# Side-chain changes in a minibinder against GldH

The site considered here on the gliding motility lipoprotein GldH, from Porphyromonas sp., posed a problem of mixed chemistry. Its strands presented leucines beside a glycine and an arginine, while its loops added isoleucine, proline, glutamate and glutamine. A binder had to cover the nonpolar groups without leaving their polar neighbours cut off from water and unpaired.

Target sequence: MTFLSACQFLGSSATSWTMIEVDAQTFAQGKKISELILVEQGHRSYKIDLLVLHNNDTEQMSAKLDLAVESIQGKEIYHTTVPIVFAEKPGLWQKFGLVSHEVNVRLANPIYIDNPGLYRFSFAQSKAKGIQGITLIGFKLQE

Starting minibinder, 75 residues: SARERRRLAELALKILYRRYPDEKKPSLENLREAIREAIRRSGASRADSLSEEFIEAAALWSGAYTLDEVREAAQ

Backbone model:
């Protein structure tokens, strides 16, 4: 079973961050953005950590992002709406910077990955209200 | 190293599916070309050093190809 042993030896990619540079204008207009990741170990659940960078054009104190995950074969295996809190009060961003501000979120529900392989993580604005000023979305899987 | 090979394969697979976003199973020749591009982007000096074993491993790692399909194409 040389192939099986090689898969077990290669470990997991769940600890690496994947970063997507976001065009804030088109994303606010509803453009879906996505990135593929290679998940090396199956038969397990992964926690999802999310990083959102935004600039001062963000006027909302909170918003929601849709996250969908598909296998490379096109099967949707996970879908959720992620609440994002930018500030508890106007002008009090979670992590203050001069022109760029960080929001960190651990998703409430883990994702179960049965088979190793490529998975497409897609982010889009939840309905009605486009979030202005988002410039980067990062994510990682963590066992 | 195995870690470097895995990162190269992941980059190549990302290139492949960006080039052919509507295909679930791009050809292995298209994968080979994507791997050559990944080598160029990674700064590797030997774009032609890619082994058939690596191409086959990357295809299998993607989850898009069965072992039989990879072995048939390698003939």

Every structure and every effect on binding described here was computed, and none was measured. Each variant was made from the best design so far, the current lead, and compared with it. The first lead was the starting design, which could not be placed on the target with confidence.

## R40S

With R40S, predicted binding was essentially unaffected. Neither arginine nor serine at this position in binder helix 2 gave a reliable pose, and the change was not kept.

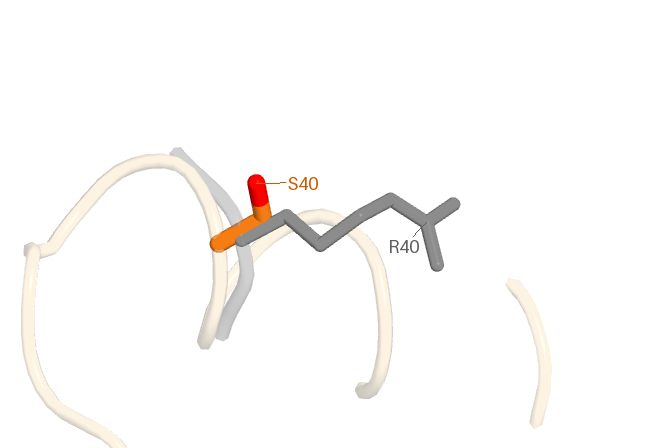
Binder change R40S, with the old side chain in gray and the new in orange; target residues, blue in the close-ups, are too distant to appear here. Dashes in these pictures mark polar contacts in a single prediction; some don't hold up in repeat predictions, and the text doesn't count them.

## Y17L in the starting design

Variant Y17L behaved in the calculations as a compromised binder. Helix 1 lost an aromatic ring and its hydroxyl, but both poses were uncertain, so no particular contact could be blamed. Tyrosine was retained.

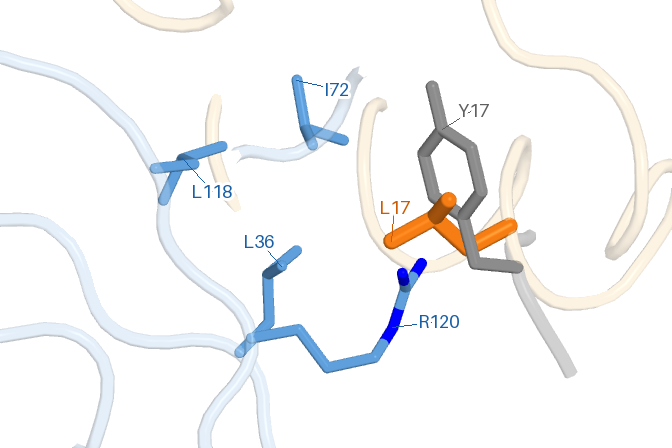
Binder change Y17L with target residues L36, I72, L118 and R120.

## E10Y

With E10Y, the binder was predicted to grip the target worse. Exchanging an acid in helix 1 for a bulky aromatic residue left the placement unresolved, and the variant was dropped.

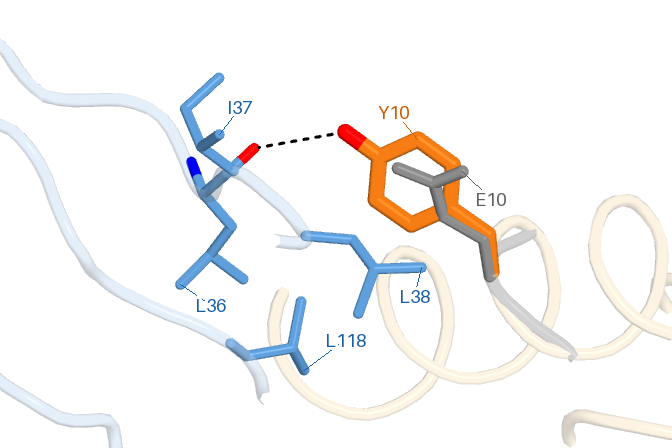
E10Y near target L36, I37, L38 and L118, with the earlier binder superimposed on the new pose.

## E10Q

The model suggested that E10Q left affinity lower than before, so glutamate stayed. Glutamine preserved the shape of the side chain but, like tyrosine, removed its charge. This hinted that the charge was useful, although there were no dependable contacts to confirm it.

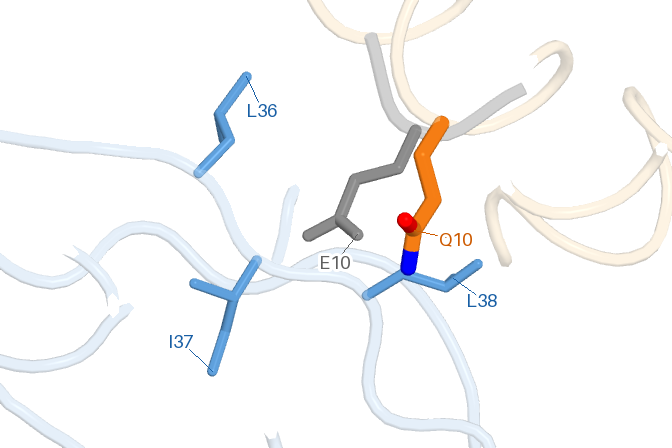
Binder change E10Q with target residues L36, I37 and L38.

## R6I

The R6I variant was expected to bind less tightly than the current lead and was set aside. The β-branched isoleucine may have suited helix 1 less well than arginine, but neither design had a pose firm enough to explain the loss.

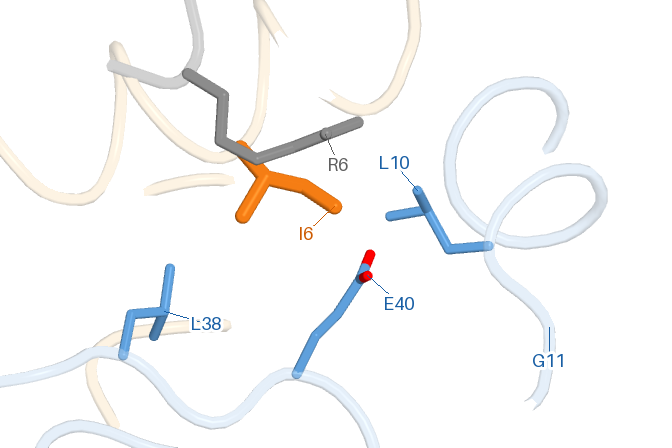
Binder change R6I with target residues L10, G11, L38 and E40.

## L13K, S62I and A64G

As for L13K, S62I and A64G together, the binder ended up with worse predicted binding. The changes added a charge to helix 1, nonpolar bulk to helix 4 and flexibility to a loop. No convincing pose emerged, their effects could not be separated, and none was kept.

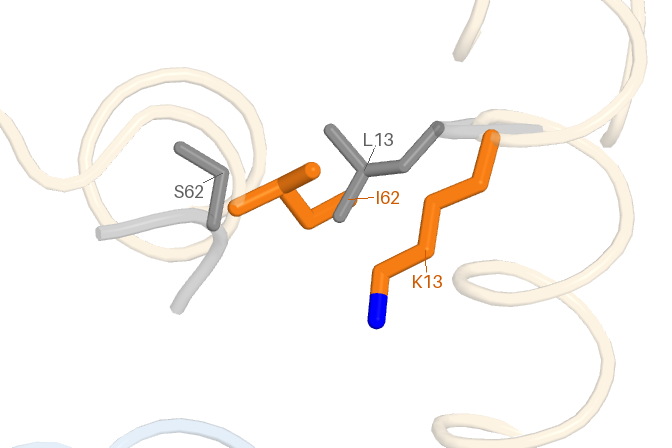
Binder changes S62I and L13K, with the earlier binder laid onto the new pose and no target residue in range.

## E10L, R18Y and L60P

On combining E10L, R18Y and L60P, computed binding suffered. Helix 1 lost charged side chains, and helix 4 received a proline, which tends to disrupt helices. With the placement still uncertain, any of these could have been responsible, and the lead was unchanged.

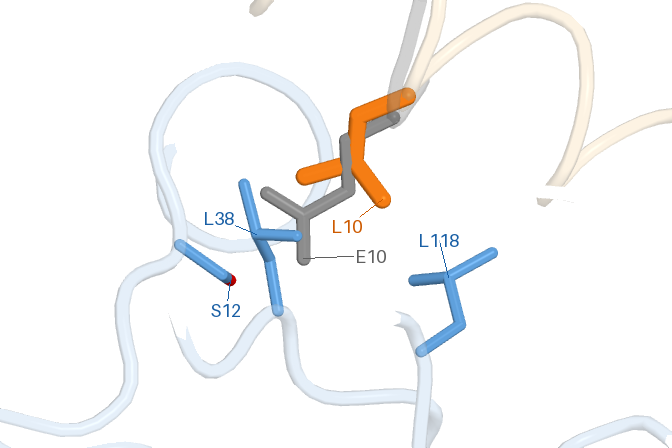
E10L near target S12, L38 and L118, with the earlier binder superimposed on the new pose.

## L13K

Variant L13K was modelled as a poorer binder and was discarded. Lysine in place of this helix 1 leucine was thus unfavorable by itself and may have contributed to the earlier combined loss. A need for nonpolar character was plausible, though no trustworthy pose supported it.

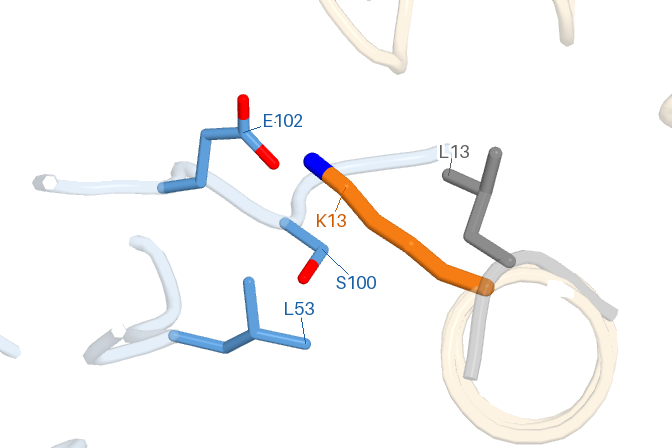
L13K near target L53, S100 and E102, with the earlier binder laid onto the new pose.

## Y17D, R18E and G63P

With Y17D, R18E and G63P, the predicted grip on the target weakened. Adjacent acids entered helix 1 and a flexible loop glycine became a rigid proline, but no defined interface showed which mattered. The starting design remained the lead.

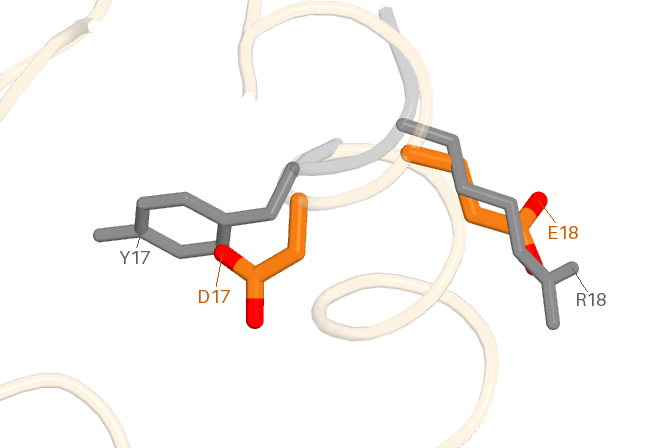
Binder changes Y17D and R18E, with the earlier binder overlaid on the new pose and no target residue near enough to draw.

## L60R

The model suggested that L60R left affinity far higher than before, and this variant became the current lead. The binder now took a confident pose, in which R60 of helix 4 only grazed target P116. So light a contact did not explain the size of the gain. One possibility was that replacing leucine with a long polar side chain disfavored competing arrangements.

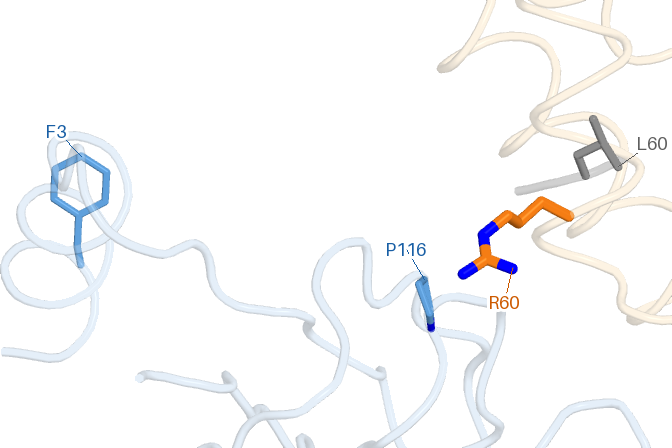
Binder change L60R with target residues F3 and P116.

## A64Y

The A64Y variant was expected to bind far less tightly than the current lead. The loop alanine had only brushed target Q73, whereas tyrosine lay against it and hydrogen-bonded to its backbone. However, the backbone of binder K24 lost its hydrogen bond to Q73, and binder W61 lost its contact with target P116. The large ring apparently made its own contacts at the expense of more valuable ones, and alanine was retained.

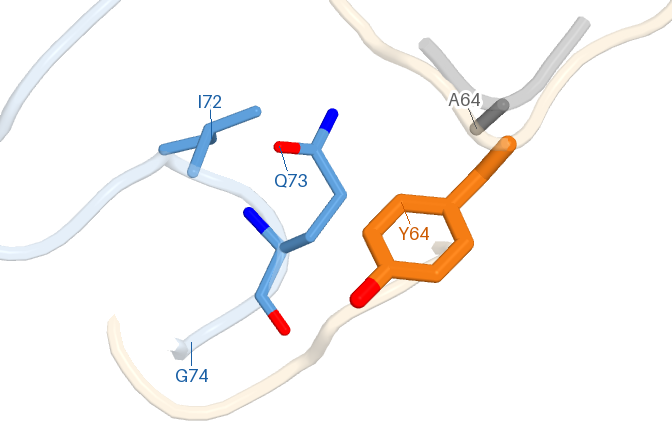
Binder change A64Y with target residues I72, Q73 and G74.

## R3E

As for R3E, the binder ended up binding better in the prediction, and the change was carried forward. Neither residue at this helix 1 position touched the target consistently, but binder R7, a helical turn away, gained a salt bridge with target E40. Replacing a repelling positive neighbour with an acid may have steadied the helix and helped to orient R7.

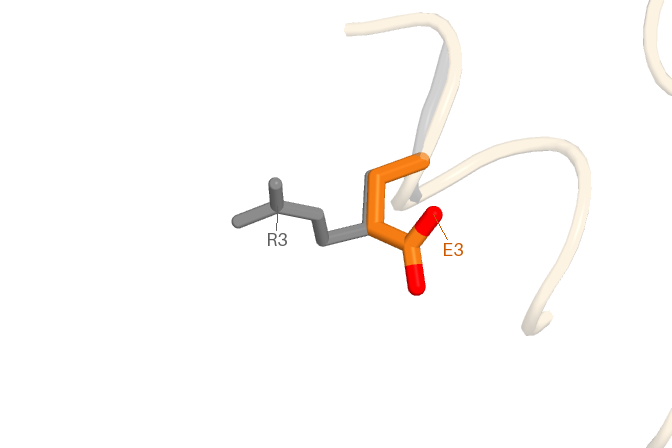
Binder change R3E, with the earlier binder laid onto the new pose and no target residue in range.

## A58V

For A58V, modelled binding was about the same. Neither alanine nor valine at this helix 4 position made lasting contact with the target, which fitted the neutral result. The lead kept alanine.

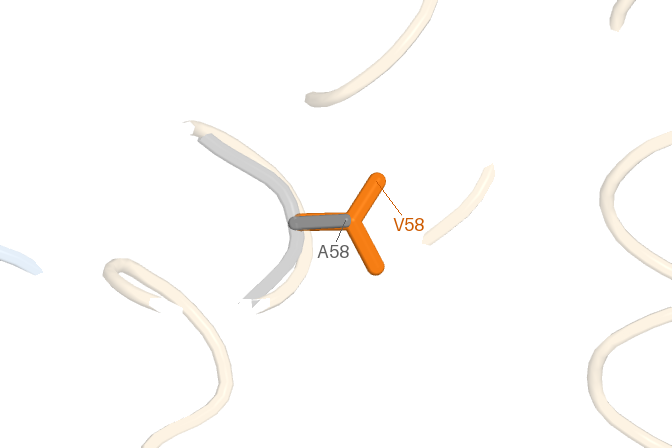
Binder change A58V, with no target residue close enough to be shown.

## Y17L in the lead carrying R3E and L60R

Variant Y17L behaved in this background as a severely compromised binder in the calculations. Binder Y17 had rested against target I72, with its backbone hydrogen-bonded to target R120. Leucine still reached I72 and added target L36, but the R120 bond disappeared and the pose shifted.

Hydrogen bonds formed from binder E10 to target S12 and from the binder G63 backbone to target Q73. Meanwhile, binder K24 lost its backbone bond to Q73, and binder W61 came away from target E40. The tyrosine ring therefore seemed to help position the wider interface, and it was kept.

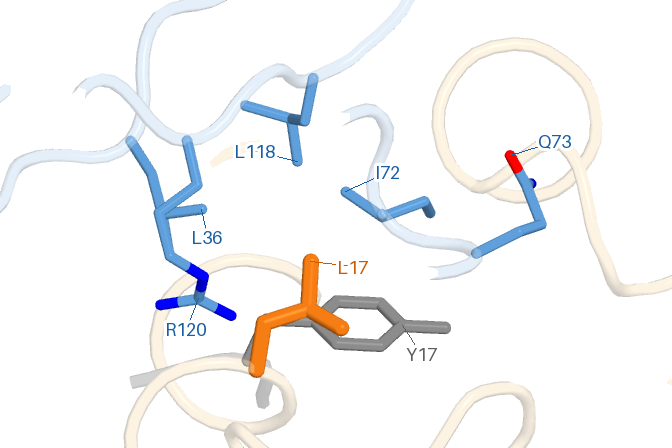
Binder change Y17L with target residues L36, I72, Q73, L118 and R120.

## L13E, P21F and A64I

With L13E, P21F and A64I, the binder was predicted to grip the target far worse. In the lead, binder L13 had packed against target L118, the backbone of binder loop residue P21 had bonded to target R120, and binder A64 had skimmed target Q73.

The variant took a different pose. Its E13 lay against target L53, G97, L98 and S100, hydrogen-bonding to the backbone of L98, V99 and S100 and to the S100 side chain. Its F21 met target W17, M19 and L51, while its I64 had no persistent partner. A charge facing target L118 could have disfavored the old pose, consistent with L13K, but no single change was isolated. All were discarded.

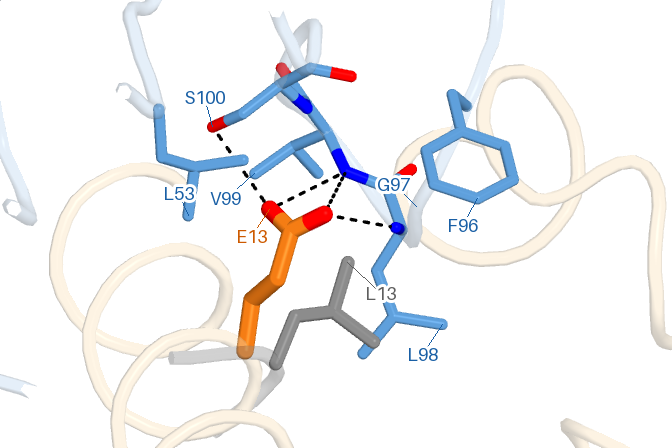
L13E near target L53, F96, G97, L98, V99 and S100, with the earlier binder superimposed on the new pose.

## R7L

The model suggested that R7L left affinity far lower than before. Helix 1 lost its salt bridge to target E40, and the leucine made only glancing contact with target L10. As the pose shifted, binder L11 met target F9, but binder W61 lost its packing with target E40 and P116 and its backbone hydrogen bond with target L118. The salt bridge thus appeared to help hold helix 4 in place as well, and arginine stayed.

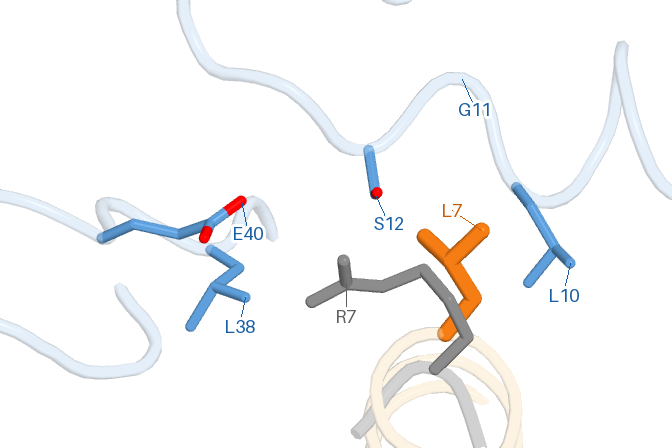
Binder change R7L with target residues L10, G11, S12, L38 and E40.

## R18N, A59S and R60E

The variant carrying R18N, A59S and R60E was expected to bind more tightly than the current lead, and replaced it. In helix 1, R18 had formed a salt bridge with target E35, whereas N18 just reached target L36. In helix 4, position 59 still had no stable target contact, while E60 settled against target P116, which arginine had only grazed.

That closer packing may have helped, but the gain could not be assigned to any one change. The result did indicate that neither the E35 salt bridge nor a positive charge at binder position 60 was essential.

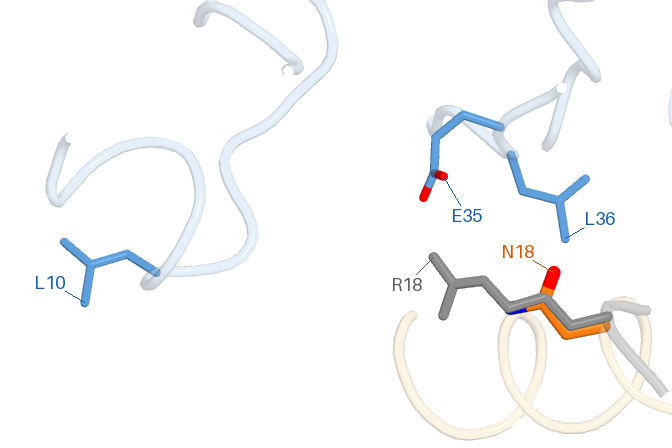
Binder change R18N with target residues L10, E35 and L36.

## K14M

As for K14M, the binder ended up with far worse computed binding, and the change was rejected. The helix 1 lysine had lain against target L36 and L118; methionine kept those contacts and added target I37. The contacts therefore did not account for the loss. Lysine may have suited this position because its hydrocarbon stem could cover the leucines while its charged tip stayed hydrated.

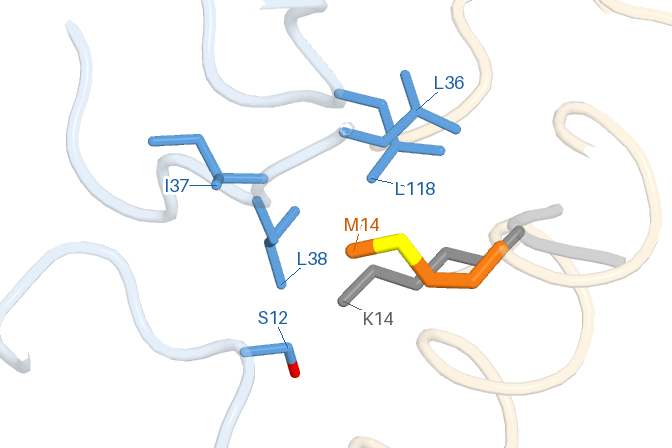
Binder change K14M with target residues S12, L36, I37, L38 and L118.

## W61F

In the case of W61F, predicted binding suffered greatly. The helix 4 tryptophan had spread across target L38, E40, P116 and G117. Phenylalanine preserved the backbone-to-backbone hydrogen bond with target L118 but packed only against L38, and binder E60 also lost contact with P116. The smaller ring was probably unable to span the strand and loop residues together, so tryptophan was retained.

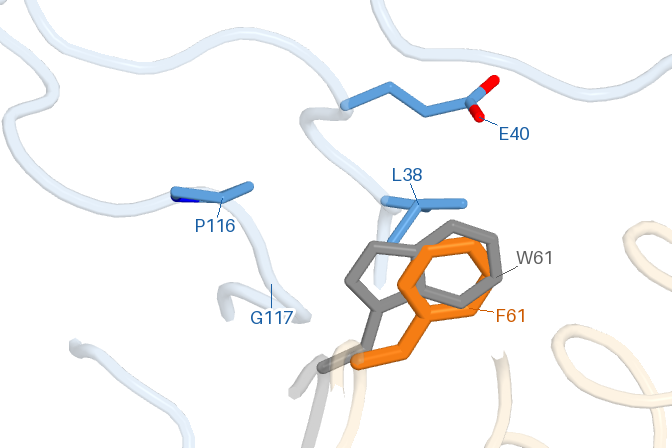
Binder change W61F with target residues L38, E40, P116 and G117.

## The resulting design

The best design overall carried R3E, R18N, A59S and L60E relative to the start. It was predicted to bind far better than the starting design, through a confidently modelled interface.

Final sequence: SAEERRRLAELALKILYNRYPDEKKPSLENLREAIREAIRRSGASRADSLSEEFIEAASEWSGAYTLDEVREAAQ

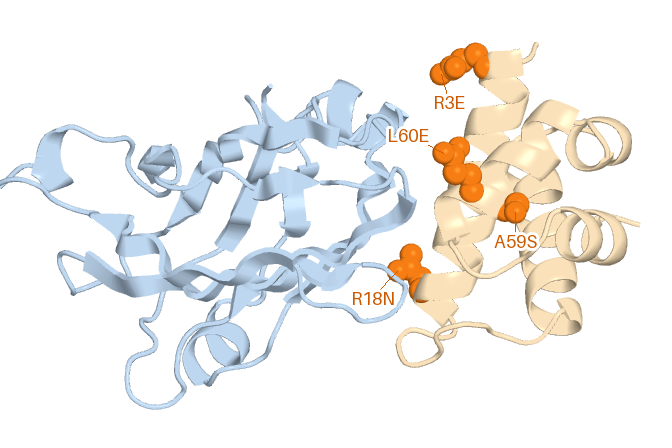
The whole final complex, with the target in pale blue, the binder in pale orange and the side chains that differ from the start as orange spheres.

## What the predictions favored at this site

The predictions favored a binder that covered the target's nonpolar patch with helices 1 and 4. Binder position 61 called for tryptophan, broad enough to span target L38, E40, P116 and G117 while its backbone paired with L118. Binder position 17 called for tyrosine against target I72, with a backbone bond to target R120. Binder L13 supplied nonpolar packing against target L118, while the long charged side chains of binder E10 and K14 lay on target L38 and on target L36 and L118, respectively.

Polar contacts appeared to set the orientation. Arginine was favored at binder position 7 for its salt bridge to target E40, with glutamate nearby at position 3, and the backbones of binder K24 and S62 bonded to target Q73. At binder position 60, beside target P116, designs with a long polar residue of either charge fared better than those with leucine.

The predictions argued against shrinking the aromatic residues at binder positions 17 and 61, removing the charges at 7, 10 or 14, charging position 13, or adding bulk at 64. Extra local contacts were a poor guide: several variants gained them yet were predicted to bind far worse, often as contacts made by binder W61 or K24 were lost.